An isoleucine on a helix of the target, a DUF5615 domain-containing protein from Nitrososphaerota, anchors a hydrophobic patch bordered by charged side chains. An 84-residue helical minibinder is modelled against this site. Every structure here is computed, so read each effect on binding as a prediction.

Target sequence: MKILVDEMYEGYDDKLKEKGFANVESVKKLINSGMKLTSDFSVLNYARDNNMILVTADVENIKGCIENNMPCVAVSKTIVLETIVQELEKLKNDC

Starting binder: SESPLEIFRRIATIMLKQGDSDRDFEILVLQFIINLKREGLSLKKEYKKAKKVHKEAAKETGSPKAKSHLKTLKKTMAKFIALQ

Predicted structure:
Amino acid sequence: MKILVDEMYEGYDDKLKEKGFANVESVKKLINSGMKLTSDFSVLNYARDNNMILVTADVENIKGCIENNMPCVAVSKTIVLETIVQELEKLKNDC
Amino acid sequence: SESPLEIFRRIATIMLKQGDSDRDFEILVLQFIINLKREGLSLKKEYKKAKKVHKEAAKETGSPKAKSHLKTLKKTMAKFIALQ
């Protein structure tokens, strides 16, 4: 399983590796290393060409994934904090 | 594990409570479509169920976003039902 985290999920590549997902790339890190991933659909095309699951909150990339039958995890950043709090509350109760 | 509809209901309720934008809610609807397609479920059948659970969540939360989120659900689902 190969995973590509979009720019708005910068840093989640390291977090996913900590969770046991060994093969994760970051769009932000790829751009910083000199890759041209800033044009329309460049991220979507890179994920397709490398057989990656795209993790994104970009509505146009998500729609493109659905229309092209590409694997995608569509998640809004507005619910990430709520999810974190819910999981931490579970751990706080596990003494 | 949660079904696509159960995930949709749970997150839609959170977004109604938070007053999240229609754009953020559209992302939830798109994830719902992805999950339905992954499990081989009918978009048209699950859309009818999603409207019902959204109505229930809107009533439960009393959210001022209920109408605009419903409009987003209808528009987004209709697009991908038509693309079949």

The binder's second helix lies across that isoleucine, the target's Ile66, with the first and fourth helices on either side. Each mutant carries substitutions in the binder and is compared with the best design so far, initially the starting sequence.

What does F80H do? Phe80, in the binder's fourth helix, packs against the target's Lys63, Ile66 and Glu67.

Result: A large predicted loss, with no reliable docking. Histidine is smaller and more polar, and probably covers this hydrophobic surface less well.

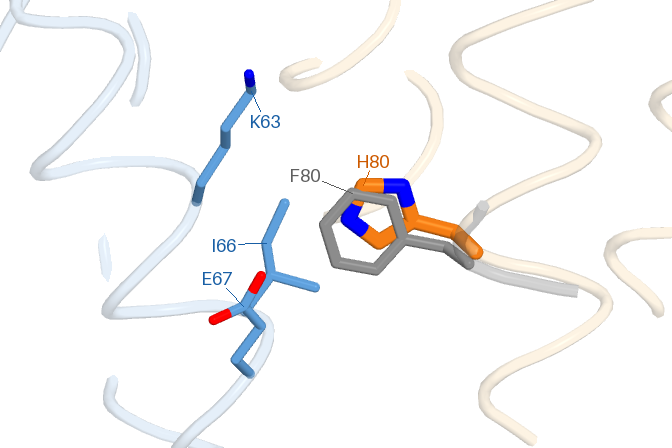
F80H beside the target's Lys63, Ile66 and Glu67, with the old side chain gray, the new one orange and target residues blue. Only one of the repeated predictions is pictured each time, with dashes for its possible hydrogen bonds; the description keeps to bonds found in a majority of the models.

How does E26D fare? Glu26, in the second helix, forms a salt bridge with the target's Lys63.

Result: Predicted binding is weaker. Asp26 loses the bridge and only grazes the target's Val59, while the binder's Asp24 loses its hydrogen bond to the target's Ser76. In this setting, the shorter acid seems to fall short of the lysine.

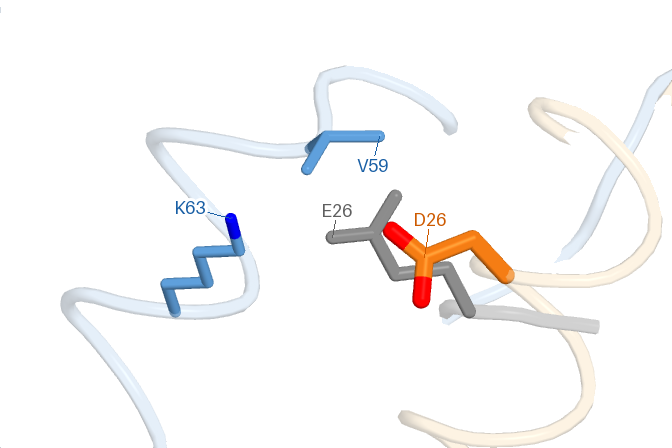
E26D with the target's Val59 and Lys63.

What follows from R23V? Arg23, also in the second helix, rests against the target's Val59.

Result: The mutant is a much poorer predicted binder. Val23 hardly reaches Val59, suggesting that this contact needs a long side chain.

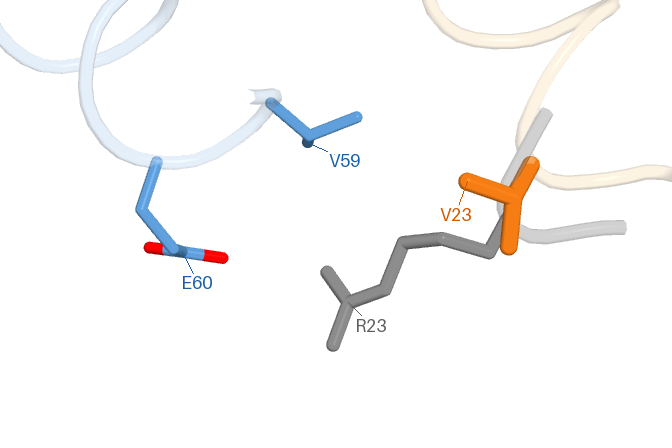
R23V near the target's Val59 and Glu60.

What about I11V/Q18N/I27Y? In the first helix, Ile11 touches the target's Ile79, and Gln18 hydrogen-bonds to the backbone of its Thr78. Ile27, in the second helix, nestles among the target's Ala57, Val59, Ile62, Ala74, Val75 and Ser76.

Result: This mutant comes out far behind in the prediction and finds no dependable pose. Tyrosine may overfill the pocket, but the two shortened side chains could also be responsible.

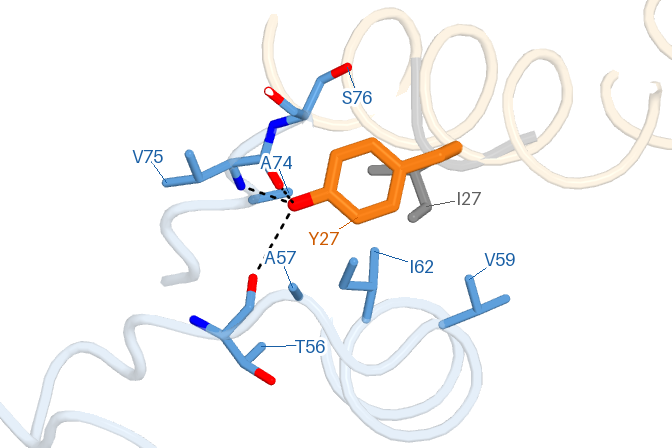
I27Y among target residues including Ala57, Ile62 and Val75.

What happens with D24T/I27V/K37R, all in the second helix? Asp24 hydrogen-bonds to the target's Ser76 and touches its Thr78, Ile27 occupies the pocket just described, and Lys37 leans on the target's Ile66.

Result: A predicted gain, and all three substitutions are carried forward. Thr24 makes only faint contact, Val27 keeps the target's Ala57, Ile62 and Val75, and Arg37 hydrogen-bonds to the backbone of Ile66. The binder's Ile11 and Met15 shift from the target's Ile79 to Thr78. The new hydrogen bond or an easier pocket fit may help, though no substitution can be credited alone.

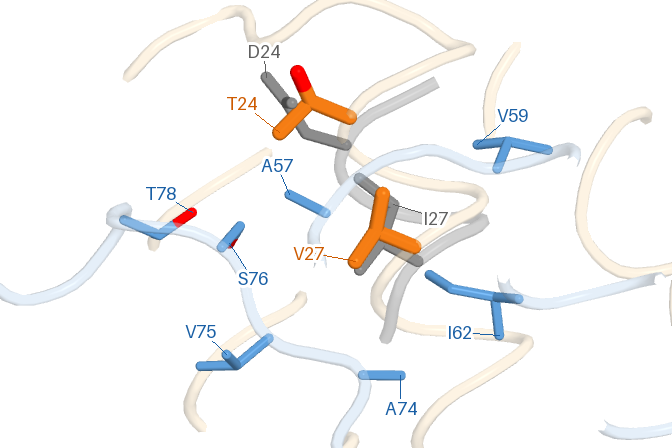
I27V and D24T with target residues including Ala57, Ile62, Val75, Ser76 and Thr78.

Where does I11F/V27G/F80G land? Ile11 now touches the target's Thr78, Val27 sits in the pocket, and Phe80 covers the target's Lys63, Ile66 and Glu67.

Result: Predicted binding is far weaker, and no convincing complex emerges. The glycines remove hydrophobic packing and may loosen their helices, while Phe11 adds bulk. These effects cannot be separated.

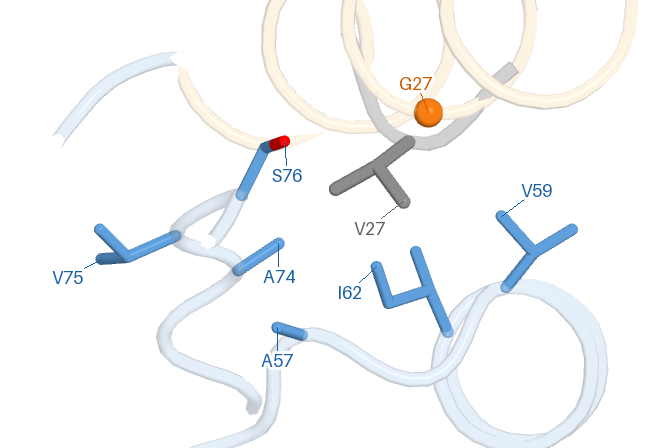
V27G facing target residues including Ala57, Ile62 and Val75.

How does Q18E/R37K/E46M compare? In the best design so far, Gln18 touches the target's Leu81 and hydrogen-bonds to the backbone of its Glu82. Arg37 bonds to the target's Ile66 backbone, and Glu46, in the third helix, has no lasting target contact.

Result: The combination is predicted to weaken binding greatly. Glu18 merely touches Glu82, Lys37 merely touches Ile66, and Met46 stays clear of the target. Losing both backbone hydrogen bonds is a plausible cause.

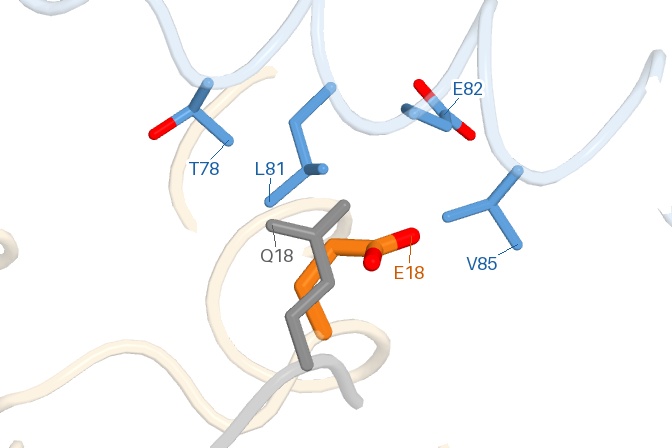
Q18E beside the target's Thr78, Leu81, Glu82 and Val85.

What is the effect of I11V/E26P/R38L? Ile11 contacts the target's Thr78, and Glu26 touches its Val59 and pairs with its Lys63. Arg38, in the second helix, brushes the target's Cys72.

Result: A large predicted loss. Val11 moves to the target's Ile79, Pro26 loses the salt bridge, and Leu38 makes no steady contact. The binder's Arg23 also lets go of the target's Val59 and Glu60. Proline may distort the second helix, although it is not tested alone.

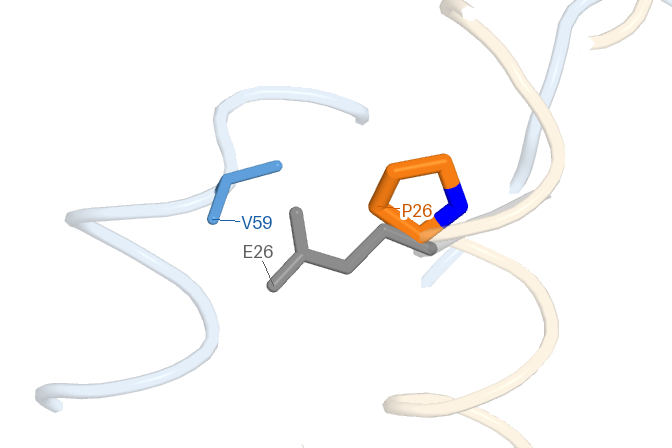
E26P near the target's Val59, with the old binder overlaid on the new pose.

What does F80M do? The Phe80 ring lies over the target's Lys63, Ile66 and Glu67.

Result: The mutant comes out behind in the prediction. Met80 only skims those residues, and the binder's Lys79 loses its salt bridge to Glu67. Methionine is hydrophobic, but its flexible chain probably cannot match a broad, flat ring.

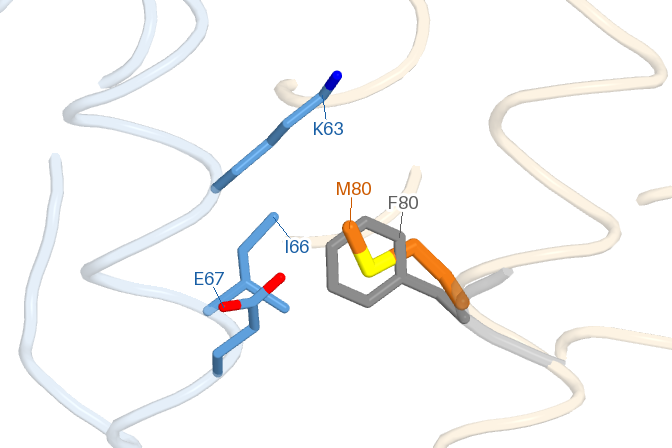
F80M against the target's Lys63, Ile66 and Glu67.

How does Q18E fare alone? Gln18 contacts the target's Leu81 and hydrogen-bonds to the backbone of its Glu82.

Result: Predicted binding is much weaker. Glu18 loses the bond and puts a negative charge beside Glu82. Glutamate lacks glutamine's hydrogen-bond donor, and this substitution could by itself account for the loss with Q18E/R37K/E46M.

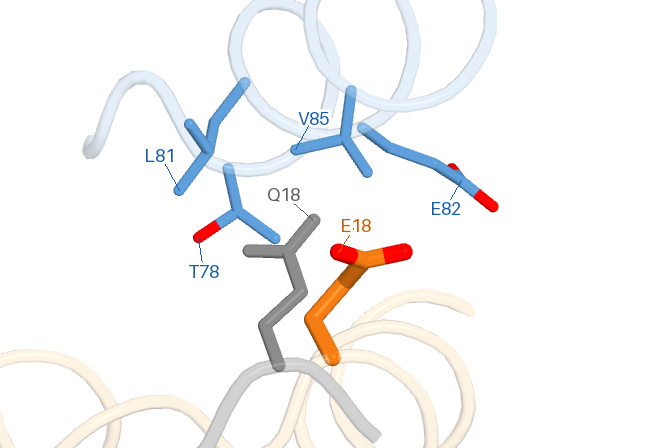
Q18E with the target's Thr78, Leu81, Glu82 and Val85.

What comes of M15L/Q18L/R37Y? Met15, in the first helix, packs against the target's Thr78. Gln18 and Arg37 hydrogen-bond to the target backbone at Glu82 and Ile66, respectively.

Result: This is a far poorer predicted binder. Leu15 keeps its contact, Leu18 loses steady touch with the target, and Tyr37 rests on Ile66 without bonding. Again both backbone hydrogen bonds disappear, which may explain the outcome.

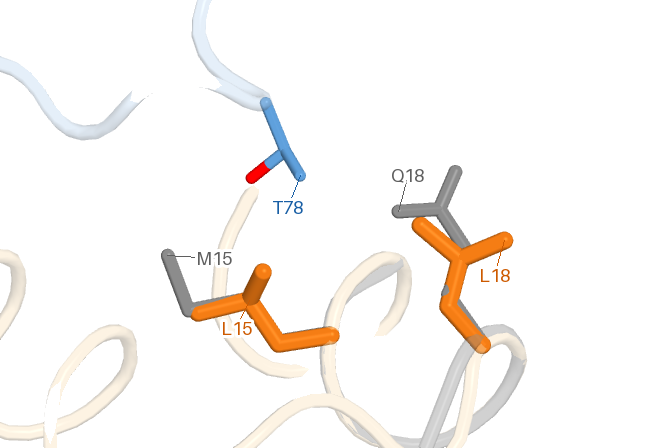
Q18L and M15L near the target's Thr78, with the old binder overlaid on the new pose.

What about D20T? Asp20, in the loop between the first two helices, lightly touches the target's Thr78.

Result: The substitution is predicted to weaken binding sharply. Thr20 makes similarly faint contact, but the binder's Ile11, Gln18 and Arg23 each lose an interaction. The local contact explains little; aspartate may shape the loop that positions both helices.

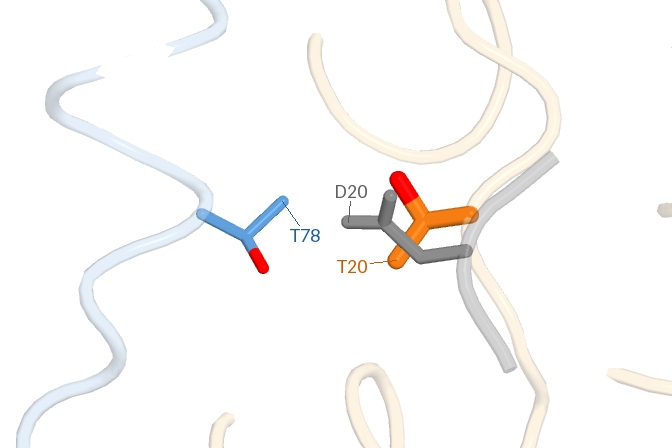
D20T beside the target's Thr78.

What happens with I34P? Ile34, in the second helix, packs against the target's Ile66 and Cys72.

Result: A large predicted loss, without a trustworthy pose. Proline lacks the backbone hydrogen that a helix needs, so it probably disrupts the helix as well as the packing.

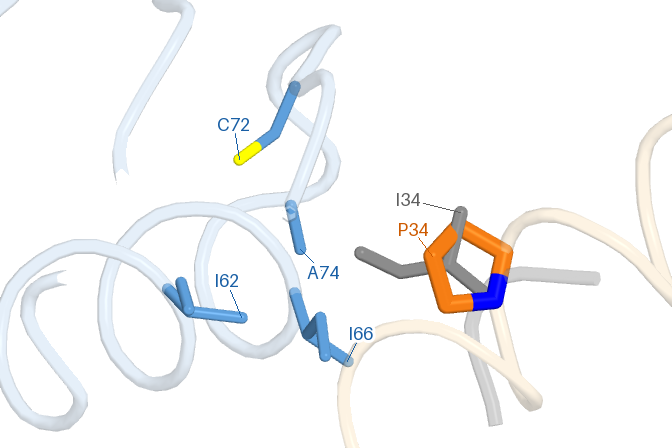
I34P facing the target's Ile62, Ile66, Cys72 and Ala74.

How does D20V/I33V/I34L compare? Asp20 grazes the target's Thr78. Ile33 and Ile34, neighbors in the second helix, both touch the target's Ile66, and Ile34 also reaches its Cys72.

Result: It comes out far behind in the prediction. All three new residues keep the same partners, yet the binder's Ile11 and Ile14 leave Thr78 and Gln18 loses its hydrogen bond. The resemblance to D20T points toward the loop, without clearing the other substitutions.

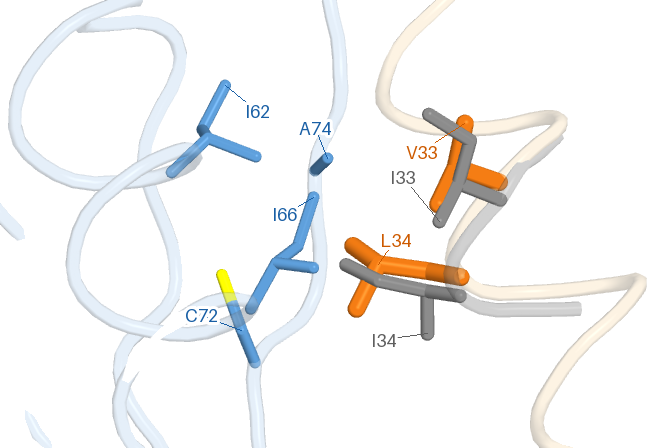
I34L and I33V with the target's Ile62, Ile66, Cys72 and Ala74.

What does D20L do? Asp20 sits at the edge of the interface, just touching the target's Thr78.

Result: Predicted binding is far weaker. Leu20 packs against the target's Thr78, Ile79 and Glu82, but the binder's Ile11 and Ile14 lose their earlier contacts. Every replacement of Asp20 accompanies a rearranged first-helix interface, supporting a structural role that extra packing cannot replace.

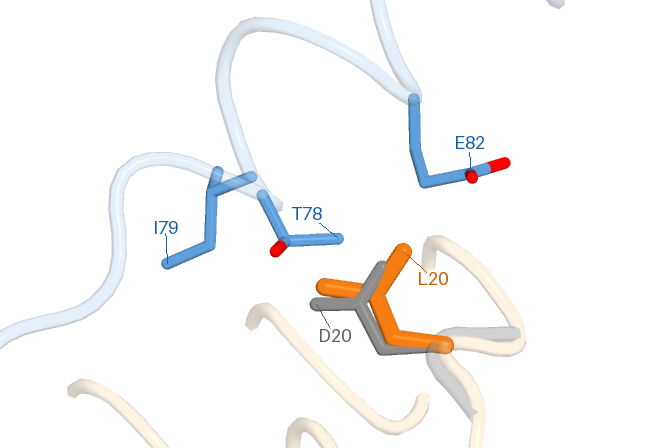
D20L beside the target's Thr78, Ile79 and Glu82, with the old binder overlaid on the new pose.

Where does I14M/E26D/F80W land? Ile14, in the first helix, touches the target's Thr78 and Glu82. Glu26 contacts the target's Val59 and Lys63, and Phe80 covers its Lys63, Ile66 and Glu67.

Result: The mutant is a much poorer predicted binder. Met14 trades Thr78 for the target's Ile79, Asp26 lacks the salt bridge, and Trp80 keeps the same partners. Tryptophan may be too bulky, but the contacts do not single out a cause.

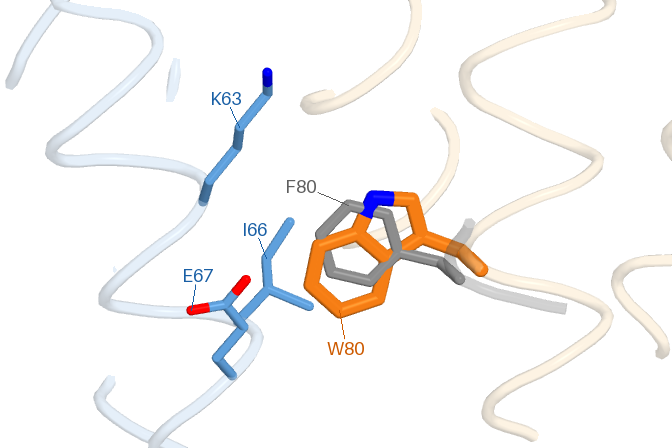
F80W over the target's Lys63, Ile66 and Glu67.

How does E26D fare alone in the best design so far? Glu26 rests on the target's Val59 and forms a salt bridge with its Lys63.

Result: Predicted binding is essentially unchanged, and Glu26 stays. Asp26 keeps both interactions, although the binder's Arg23 loses its bridge to the target's Glu60. The same substitution hurt the starting design, so the reach needed here apparently depends on the surrounding sequence. The preceding mutant's loss probably involves I14M or F80W.

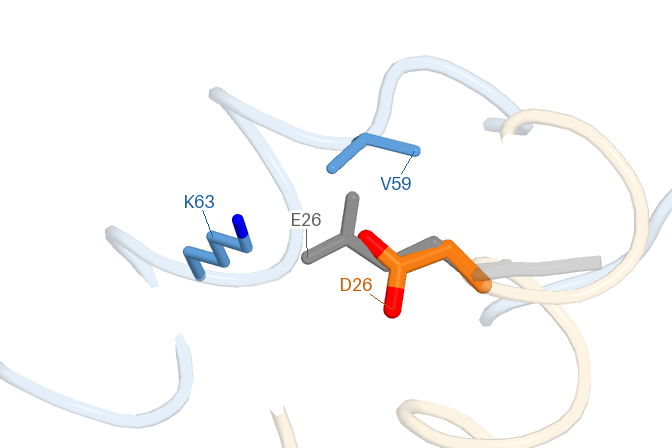
E26D beside the target's Val59 and Lys63.

What is the effect of H69Y? His69, in the fourth helix, has no lasting contact with the target.

Result: The substitution is predicted to strengthen binding and is kept. Tyr69 makes no steady target contact either, so the interface does not explain the gain. It might stabilize the binder's own fold.

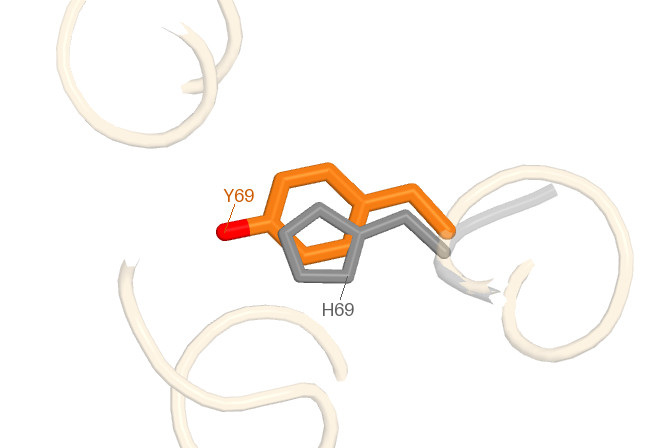
H69Y, with no target residue near enough to draw.

The best design overall is D24T/I27V/K37R/H69Y, a better predicted binder than the start, with a confidently modelled interface.

Final binder: SESPLEIFRRIATIMLKQGDSDRTFEVLVLQFIINLRREGLSLKKEYKKAKKVHKEAAKETGSPKAKSYLKTLKKTMAKFIALQ

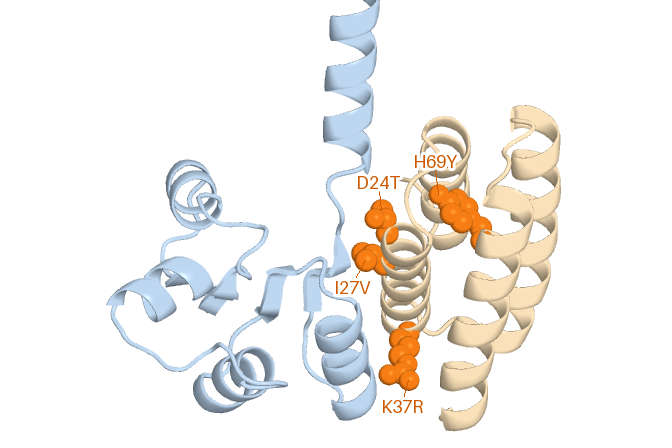
The final complex, with the target pale blue, the binder pale orange and the substituted side chains as orange spheres.

Against this target, the predictions favor an unbroken second helix with a hydrophobic face. The binder's Leu30, Ile33 and Ile34 surround the target's Ile66, while compact Val27 meets its Ala57, Ile62 and Val75. Phenylalanine at binder position 80 covers the target's Lys63, Ile66 and Glu67 better than histidine or methionine. In the first helix, Ile11, Ile14 and Met15 gather around the target's Thr78.

Around this core, the predictions favor hydrogen bonds from the binder's Gln18 and Arg37 to the target backbone, and complementary charges: binder Arg23, Glu26 and Lys79 pair with target Glu60, Lys63 and Glu67, respectively. They also favor aspartate in the loop at binder position 20 and tyrosine away from the interface at 69.

In the binder, the predictions argue against an acid at 18, threonine or hydrophobic residues at 20, valine at 23 and proline in the second helix. Glycine at 27 or 80 and tyrosine at 27 are also suspect, though tested only in combination.